# Nanobody variants against a SWIM-type domain-containing protein

The target was a SWIM-type domain-containing protein, or possibly one domain of it. Its site consisted mainly of β-strands, with adjoining loops and one helical residue.

Target sequence: MVKLKVSSQVRRKGYTIFKSNGVKIALETNERIHFNVKGENEEHFVIFDKKRKKFSCDCQFFALHEKPCSHIYAAYLFLKSSKRL

Starting nanobody (VHH): QVQLQESGGGLVQAGGSLRLSCAASGGTSSIKVMAWFRQAPGKAREFAAGIDWDGGETDYEDSVKGRFTISRDNAKNTMYLQMNSLKPEDTAVYYCAAFVFDDDSGEIVFIFKVYWGKGTQVTVSS

Predicted structure:
């Protein structure tokens, strides 16, 4: 999965988080990367499954819609910029 | 649901050691990662150490590397944090967290939940 399709709002918010250095790796294993993603007023966990190329987040948007949120998009940009995709 | 019970906190002088334990019970078969977070007075709760429950890979926040060692006993569903060379800045409430993968229904996403313990106080006096 080379690109995530997200709304313009999710893209803008995710880009802002990434550029403000809001994405940090907390734990990396052979199978997964666990991120702490710091948004405006909250910090959320994002997990990337390396083998399946899948993301998850503990935020309310993700819980309600099961679609990539701005936190996931920020982690995706981090992965692209560090050539881990 | 997963229940987590921390133990081993207390008061210790700088340079001393403590060993924390976190026992997991309930629906533990889906635990993929366990971790210690800590919250110092007036600060946000932050990652300290984590361990992959299947493969045993570990990672640490920079300020604790070389002083803290996370380990596990899968037979007891228990995670440990050995804390050596303790400093006053290590004073915090230490929380056990379990990352549980619950559902895998999407093509590009999956679901996980985080369960938290109640925390155990560690106080390092100078």
């Amino acid at each position: 999965m080379v690109k995530l399709k997200v709304s313009s709002q999710v893209r803008r918010k995710g880009y802002t988080i990434f550029k403000s250095n809001g994405v940090k790796i907390a734990l990396e294993t052979n199978e997964r990367i666990h991120f702490n993603v710091k948004g405006e007023n909250e910090e959320h966990f994002v997990i990337f499954d390396k083998k399946r190329k899948k993301f998850s987040c503990d935020c309310q948007f993700f819980a309600l819609h099961e679609k990539p949120c701005s936190h996931i998009y920020a982690a995706y940009l981090f992965l692209k910029s560090s050539k881990r995709l | 649901q997963v229940q987590l019970q921390e133990s081993g906190g207390g008061l210790v002088q700088a340079g001393g050691s403590l060993r924390l334990s976190c026992a997991a019970s309930g629906g533990t078969s889906s635990i993929k990662v366990m971790a210690w977070f800590r919250q110092a007075p007036g600060k946000a709760r932050e990652f300290a150490a984590g361990i992959d429950w299947d493969g045993g890979e570990t990672d640490y926040e920079d300020s604790v590397k070389g002083r803290f060692t996370i380990s596990r006993d899968n037979a007891k569903n228990t995670m440990y944090l050995q804390m050596n060379s303790l400093k006053p800045e290590d004073t915090a409430v230490y929380y056990c967290a379990a990352f549980v993968f619950d559902d895998d229904s999407g093509e590009i996403v999956f679901i996980f939940k985080v369960y938290w313990g109640k925390g155990t106080q560690v106080t390092v006096s100078s």

All structures and binding outcomes here were predicted by computer, not measured. Numbering runs sequentially along each chain, without an antibody scheme. Each variant was made by mutating the parent sequence, meaning the best binder up to that point.

1. D104Q/E107Q neutralized two CDR3 acids. D104 had formed salt bridges with target R52 and K54, while E107 had grazed K54. With these mutations, predicted affinity fell. Neither glutamine held a steady contact and the binder shifted, perhaps because it was less attracted to this basic patch.

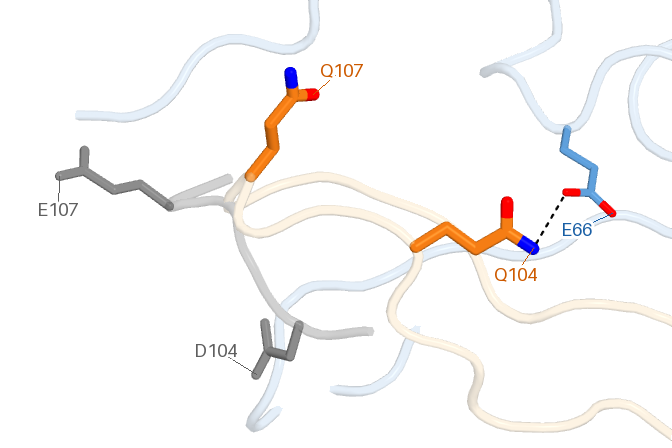
D104Q/E107Q near target E66, with the old binder laid onto the new pose (old side chains gray, new ones orange, target residues blue). In every panel, a dashed line is a polar contact in that particular model; the text goes by what most predictions agree on, which may be fewer bonds.

2. G55S/D104S/V109F changed G55, which had no steady contact, the salt-bridging D104, and V109, which lay against target F62 and P68. This binder was a stronger predicted hit and became the parent sequence. Neither serine engaged the target, while F109 took over contact with target F55 from binder F110. The larger side chain may have helped, though it was not tested alone. The D104 salt bridges were evidently dispensable in this combination.

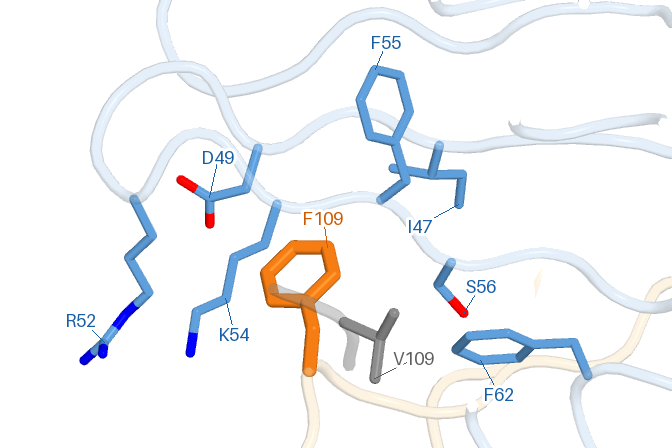
V109F with target I47, D49, R52, K54, F55, S56 and F62.

3. V33A/I108S shortened V33 in CDR1, which rested on target L27 and H34, and replaced I108, by then without a steady contact. The prediction was enhanced binding, and both mutations were carried forward. A33 only brushed the target, and S108 made a backbone hydrogen bond to target K54. Binder K32, F99 and F110 gained contacts with target R32, H34 and D49 respectively, suggesting that the smaller residues let the loops settle closer.

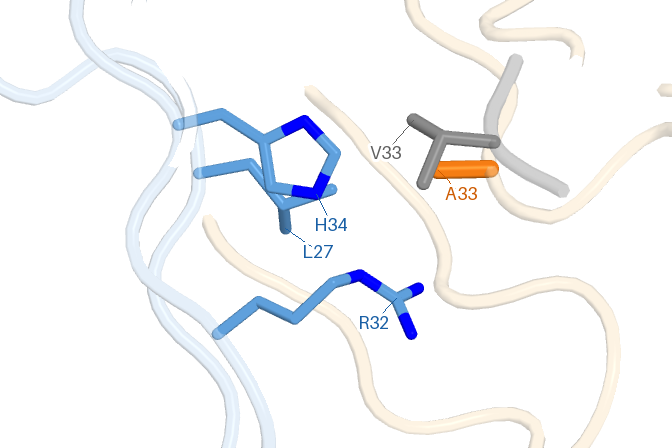
V33A with target L27, R32 and H34.

4. E57T/F99L altered E57 in CDR2, which touched target T29 and hydrogen-bonded to N30, and F99 in CDR3, which met target H34 and F45. Once these were introduced, the nanobody became a far weaker predicted binder. T57 kept only T29, and L99 moved to target I47. Lost hydrogen bonds and lost aromatic packing could both have contributed.

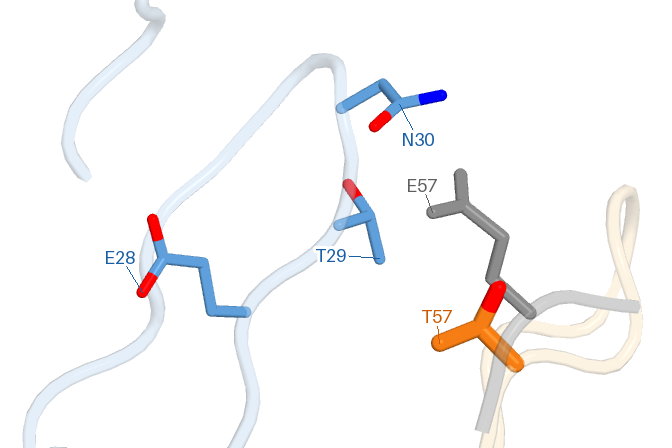
E57T with target E28, T29 and N30.

5. G50L/S108T enlarged G50 in CDR2, which skimmed target L27, and S108, whose backbone bonded to target K54. With this pair, modelled affinity fell sharply. L50 pressed against L27, T108 lost the hydrogen bond, and the binder changed position. There may have been too little room for leucine.

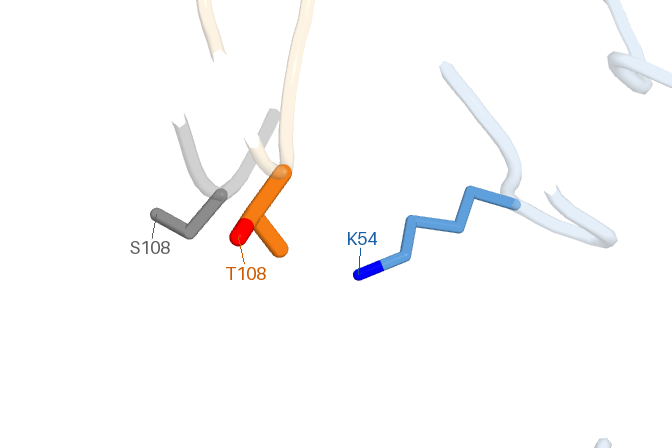
S108T with target K54.

6. E107Y/F112K replaced E107, whose backbone bonded to target K54, and F112 in CDR3, which covered target F45, V46, I47, S56, C57 and D58. This binder was a far weaker predicted hit than the parent sequence. It could not be placed reliably, so its contacts were unknown. A charged lysine probably suited the partly hydrophobic patch poorly.

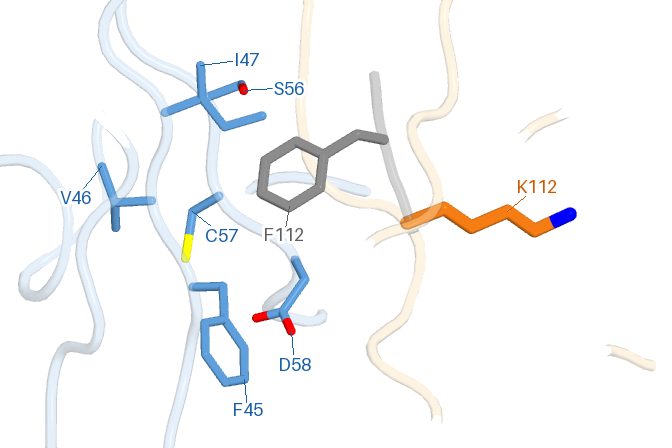
F112K with target F45, V46, I47, S56, C57 and D58.

7. I51V/F101L/S108M changed I51, in slight contact with target L27, F101, which lay on target R32 and I47, and S108, bonded to target K54. The computed result was reduced binding. V51 stayed marginal, L101 kept only I47, and M108 lost the hydrogen bond. A new salt bridge from binder D103 to target R52 apparently did not compensate.

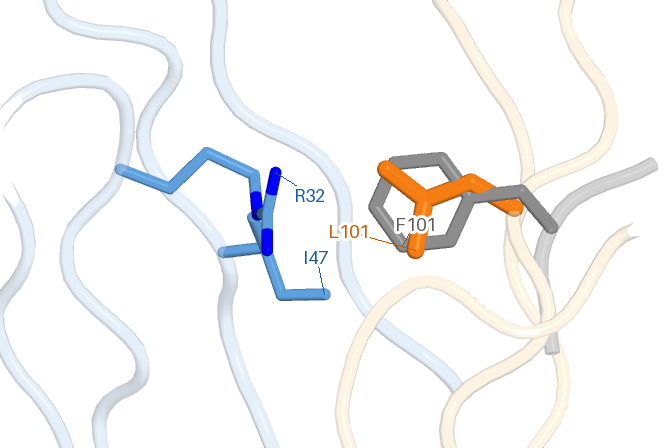
F101L with target R32 and I47.

8. E57P/F110L replaced E57, the partner of target T29 and N30, and F110 in CDR3, which spanned target I47, D49, F55 and S56. Once both were in place, the nanobody was expected to bind more weakly. P57 lost the N30 hydrogen bonds, and L110 retained only D49 and a backbone bond to S56. Leucine seemed unable to cover the same surface as the ring.

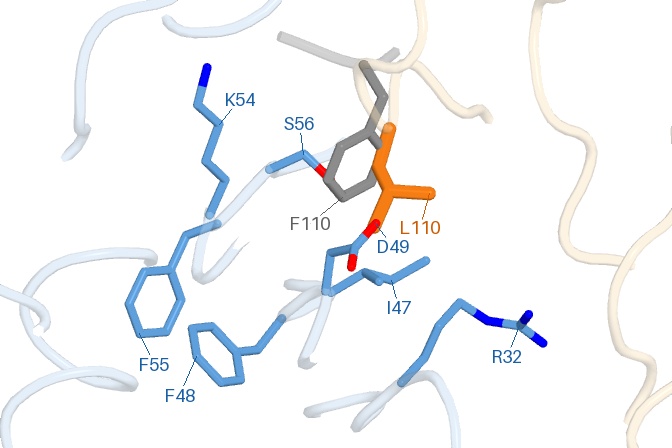
F110L with nearby target residues, including I47, D49, F55 and S56.

9. G50I/E57G added bulk at G50, beside target L27, and removed the E57 side chain from target T29 and N30. With these mutations, predicted affinity dropped steeply. I50 contacted target A26 and L27, but the N30 bonds disappeared, as did one from binder D59 to target E28. The added packing seemed a poor exchange for CDR2's polar contacts.

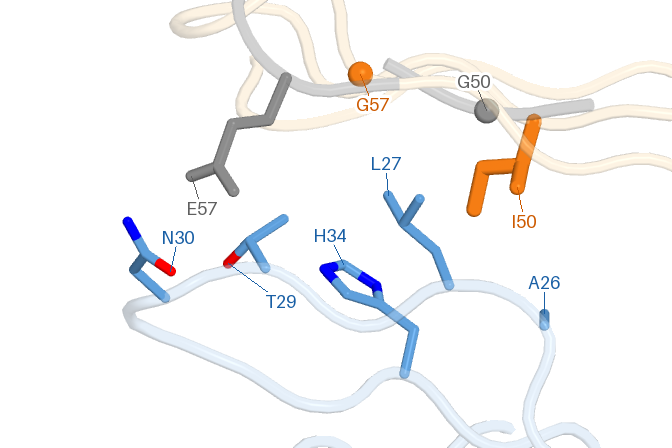
G50I/E57G with target A26, L27, T29, N30 and H34.

10. G106Q/I111T changed two CDR3 residues: G106, without a steady partner, and I111, which leaned on target F62 in the helix. This binder was a stronger predicted hit and became the parent sequence. Q106 only grazed target R52, and T111 lightly touched S56 and F62. These contacts did not explain the gain.

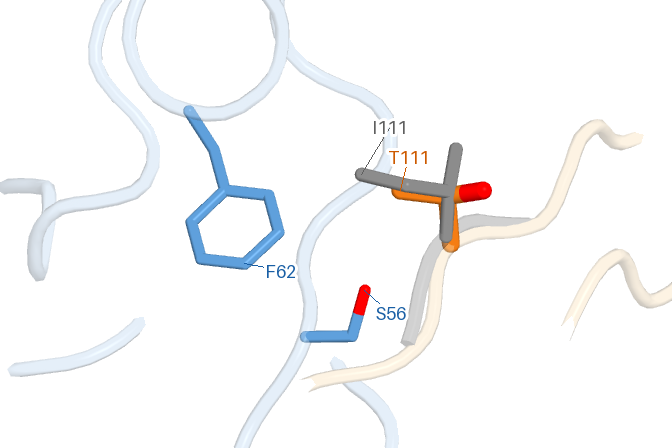
I111T with target S56 and F62.

11. G50V/F109L/F112L altered G50 near target L27, F109, which now rested on target F62 and E66, and F112 on its patch around target I47. The prediction was greatly reduced binding. No dependable arrangement of the complex emerged. Crowding at position 50 and the loss of two rings were both plausible causes.

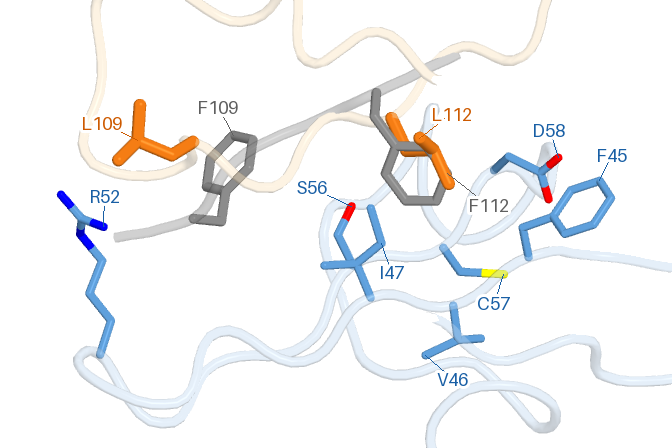
F109L/F112L with target F45, V46, I47, R52, S56, C57 and D58.

12. A33K/G50D/D52E put charges at A33 and G50, both close to target L27, and lengthened D52, which touched target T29 and formed a salt bridge with R32. Once these were introduced, the nanobody became a much weaker predicted binder. Its position on the target was uncertain. Larger, charged residues may have fitted badly beside the hydrophobic L27.

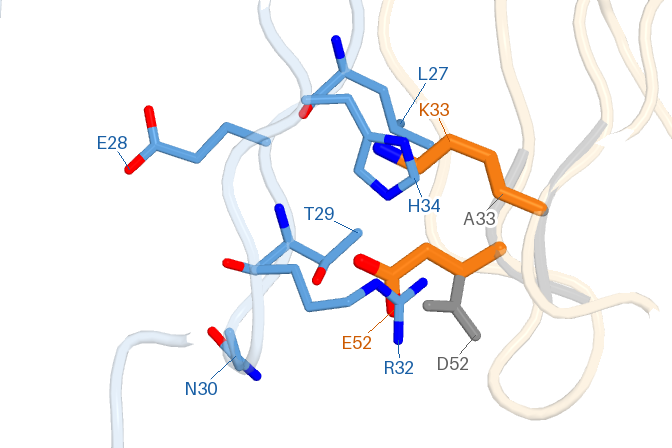
A33K/D52E laid onto the earlier design's pose, with target L27, E28, T29, N30, R32 and H34.

13. E57Q/F109H/F112S changed E57 at target T29 and N30, F109 at target F62 and E66, and the broadly packed F112. With all three, computed affinity fell a long way. Q57 kept only T29, H109 kept only E66, and S112 hydrogen-bonded to target S56. That bond was probably little substitute for the ring's packing.

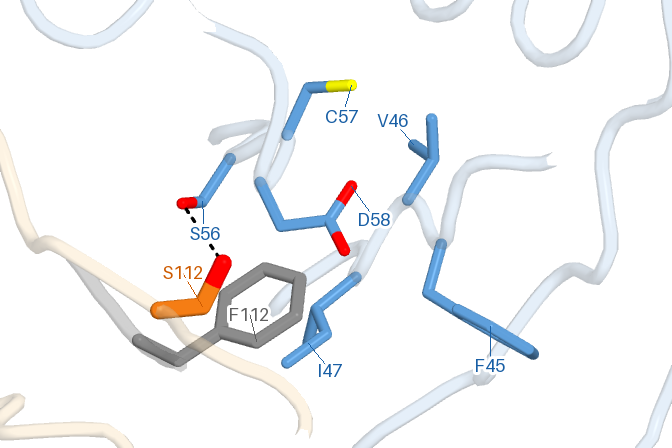
F112S with target F45, V46, I47, S56, C57 and D58.

14. A33I/F112K enlarged A33, which brushed target L27, R32 and H34, and again took F112 off its patch. This binder was a far weaker predicted hit than the parent sequence. As in variant 6, it had no reliable placement. The shared lysine was the likely cause, although neither variant isolated it.

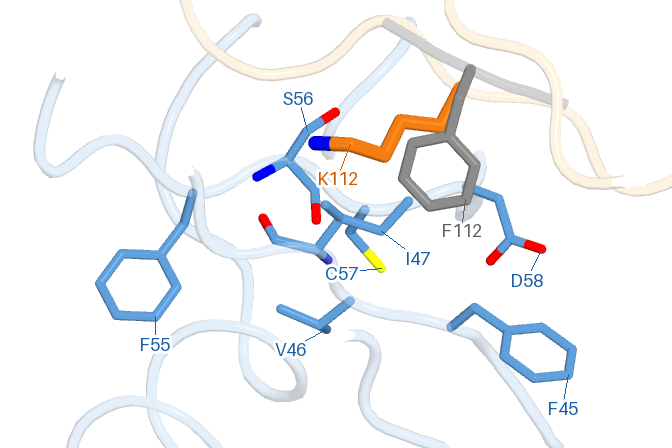
F112K laid onto the earlier design's pose, with target F45–I47 and F55–D58.

15. E57Q/F109T neutralized E57 at target T29 and N30 and removed the F109 ring from target F62 and E66. The modelled result was reduced binding. Q57 kept T29 and the bond to the N30 backbone, whereas T109 only skimmed target K54 and E66. The drop was milder than in variant 13, consistent with the value of retaining F112.

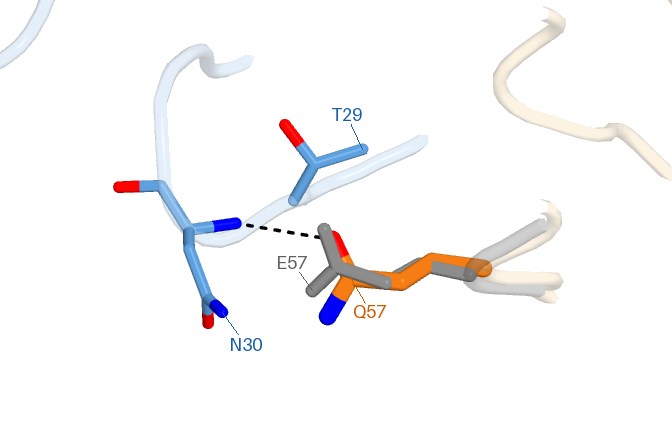
E57Q with target T29 and N30.

16. S108I/F112H replaced S108, by then only grazing target K54, and F112, spread over target F45–I47 and S56–D58. Once the pair was introduced, the nanobody became a weaker predicted binder. I108 made a backbone bond with target F55. H112 kept much of the packing and hydrogen-bonded to target S56 and the F45 backbone. Its flat ring may explain why this variant lost less than the others lacking F112.

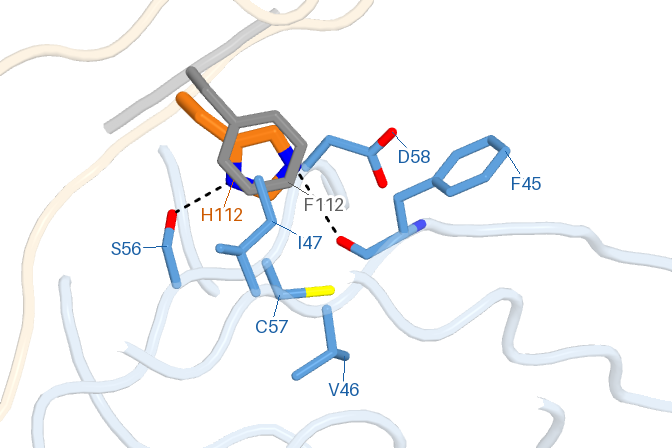
F112H with target F45, V46, I47, S56, C57 and D58.

17. D103S/Q106S/S108P changed D103, which had no steady contact, and Q106 and S108, which brushed target R52 and K54 respectively. With these mutations, predicted affinity stayed about where it was, and the parent sequence was kept. The serines made no lasting contacts, and P108 grazed R52. This stretch of CDR3 appeared tolerant, even though binder F109 and F110 lost some packing.

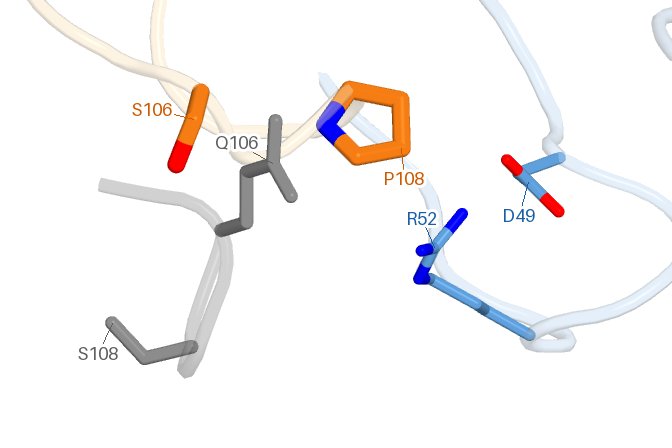
Q106S/S108P with target D49 and R52, the old binder laid onto the new pose.

18. I51V/F110P trimmed I51 near target L27 and replaced F110, which covered target I47, D49, K54, F55 and S56 and made a backbone bond to S56. This binder was a far weaker predicted hit. V51 remained marginal, and P110 scarcely reached S56, while binder F109 moved onto target I47 and S56. Proline has neither an aromatic ring nor a backbone NH, which could explain the loss of both packing and hydrogen bond.

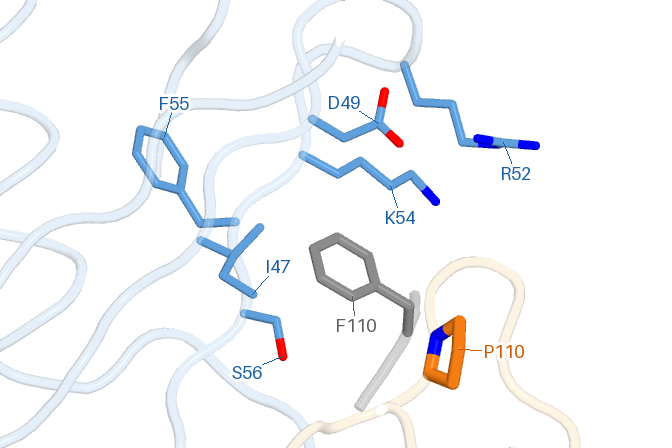
F110P with target I47, D49, R52, K54, F55 and S56.

19. F99L/F109I replaced F99, on target H34 and F45, and F109, on target F62 and E66. The prediction was sharply reduced binding. I109 kept both partners, but L99 moved to target I47, and binder K32 and R45 lost polar contacts with the target. The resemblance to variant 4 pointed to F99L as the likelier cause.

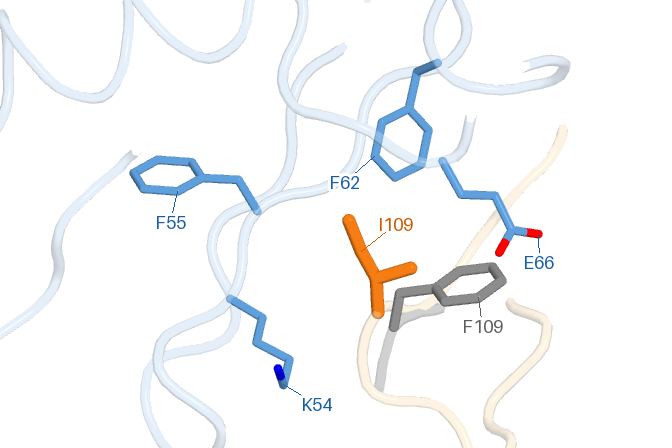
F109I with target K54, F55, F62 and E66.

The best design was variant 10, which carried V33A/G55S/D104S/G106Q/I108S/V109F/I111T. It was predicted to bind far better than the starting nanobody, with a confidently modelled interface.

Final sequence: QVQLQESGGGLVQAGGSLRLSCAASGGTSSIKAMAWFRQAPGKAREFAAGIDWDSGETDYEDSVKGRFTISRDNAKNTMYLQMNSLKPEDTAVYYCAAFVFDDSSQESFFTFKVYWGKGTQVTVSS

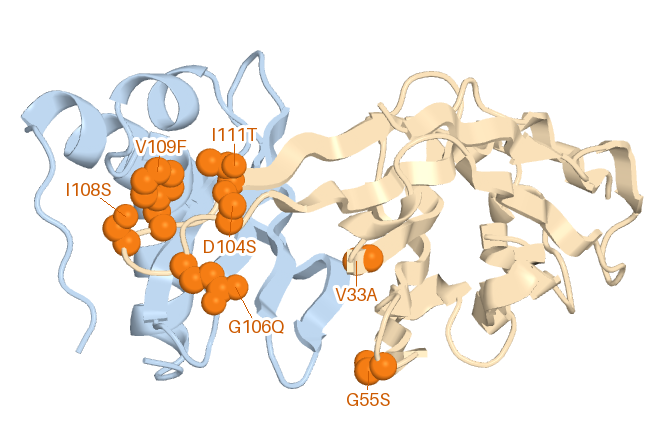
The final complex, with the target pale blue, the binder pale orange and side chains that differ from the start as orange spheres.

Overall, the predictions favored an aromatic CDR3 spread across the target's strands: F99 on target H34 and F45, F101 on R32 and I47, F110 on I47, D49 and K54–S56, and F112 on F45–I47 and S56–D58. Binder F109 extended this to target F62 and E66, while binder F37, V114 and W116 gathered around target F45. Polar contacts completed the interface, with binder D52 paired to target R32, binder E57 bonded to target N30, and binder R45 paired to target E43.

The predictions also favored small residues at binder positions 33 and 50, facing target L27, and accepted neutral polar ones at 104, 106, 108 and 111. Mutations always came in groups, so these preferences remain inferences. The changes to avoid appeared to be adding bulk or charge beside target L27, replacing binder E57, and exchanging the CDR3 phenylalanines, especially F99, F110 and F112, for nonaromatic residues.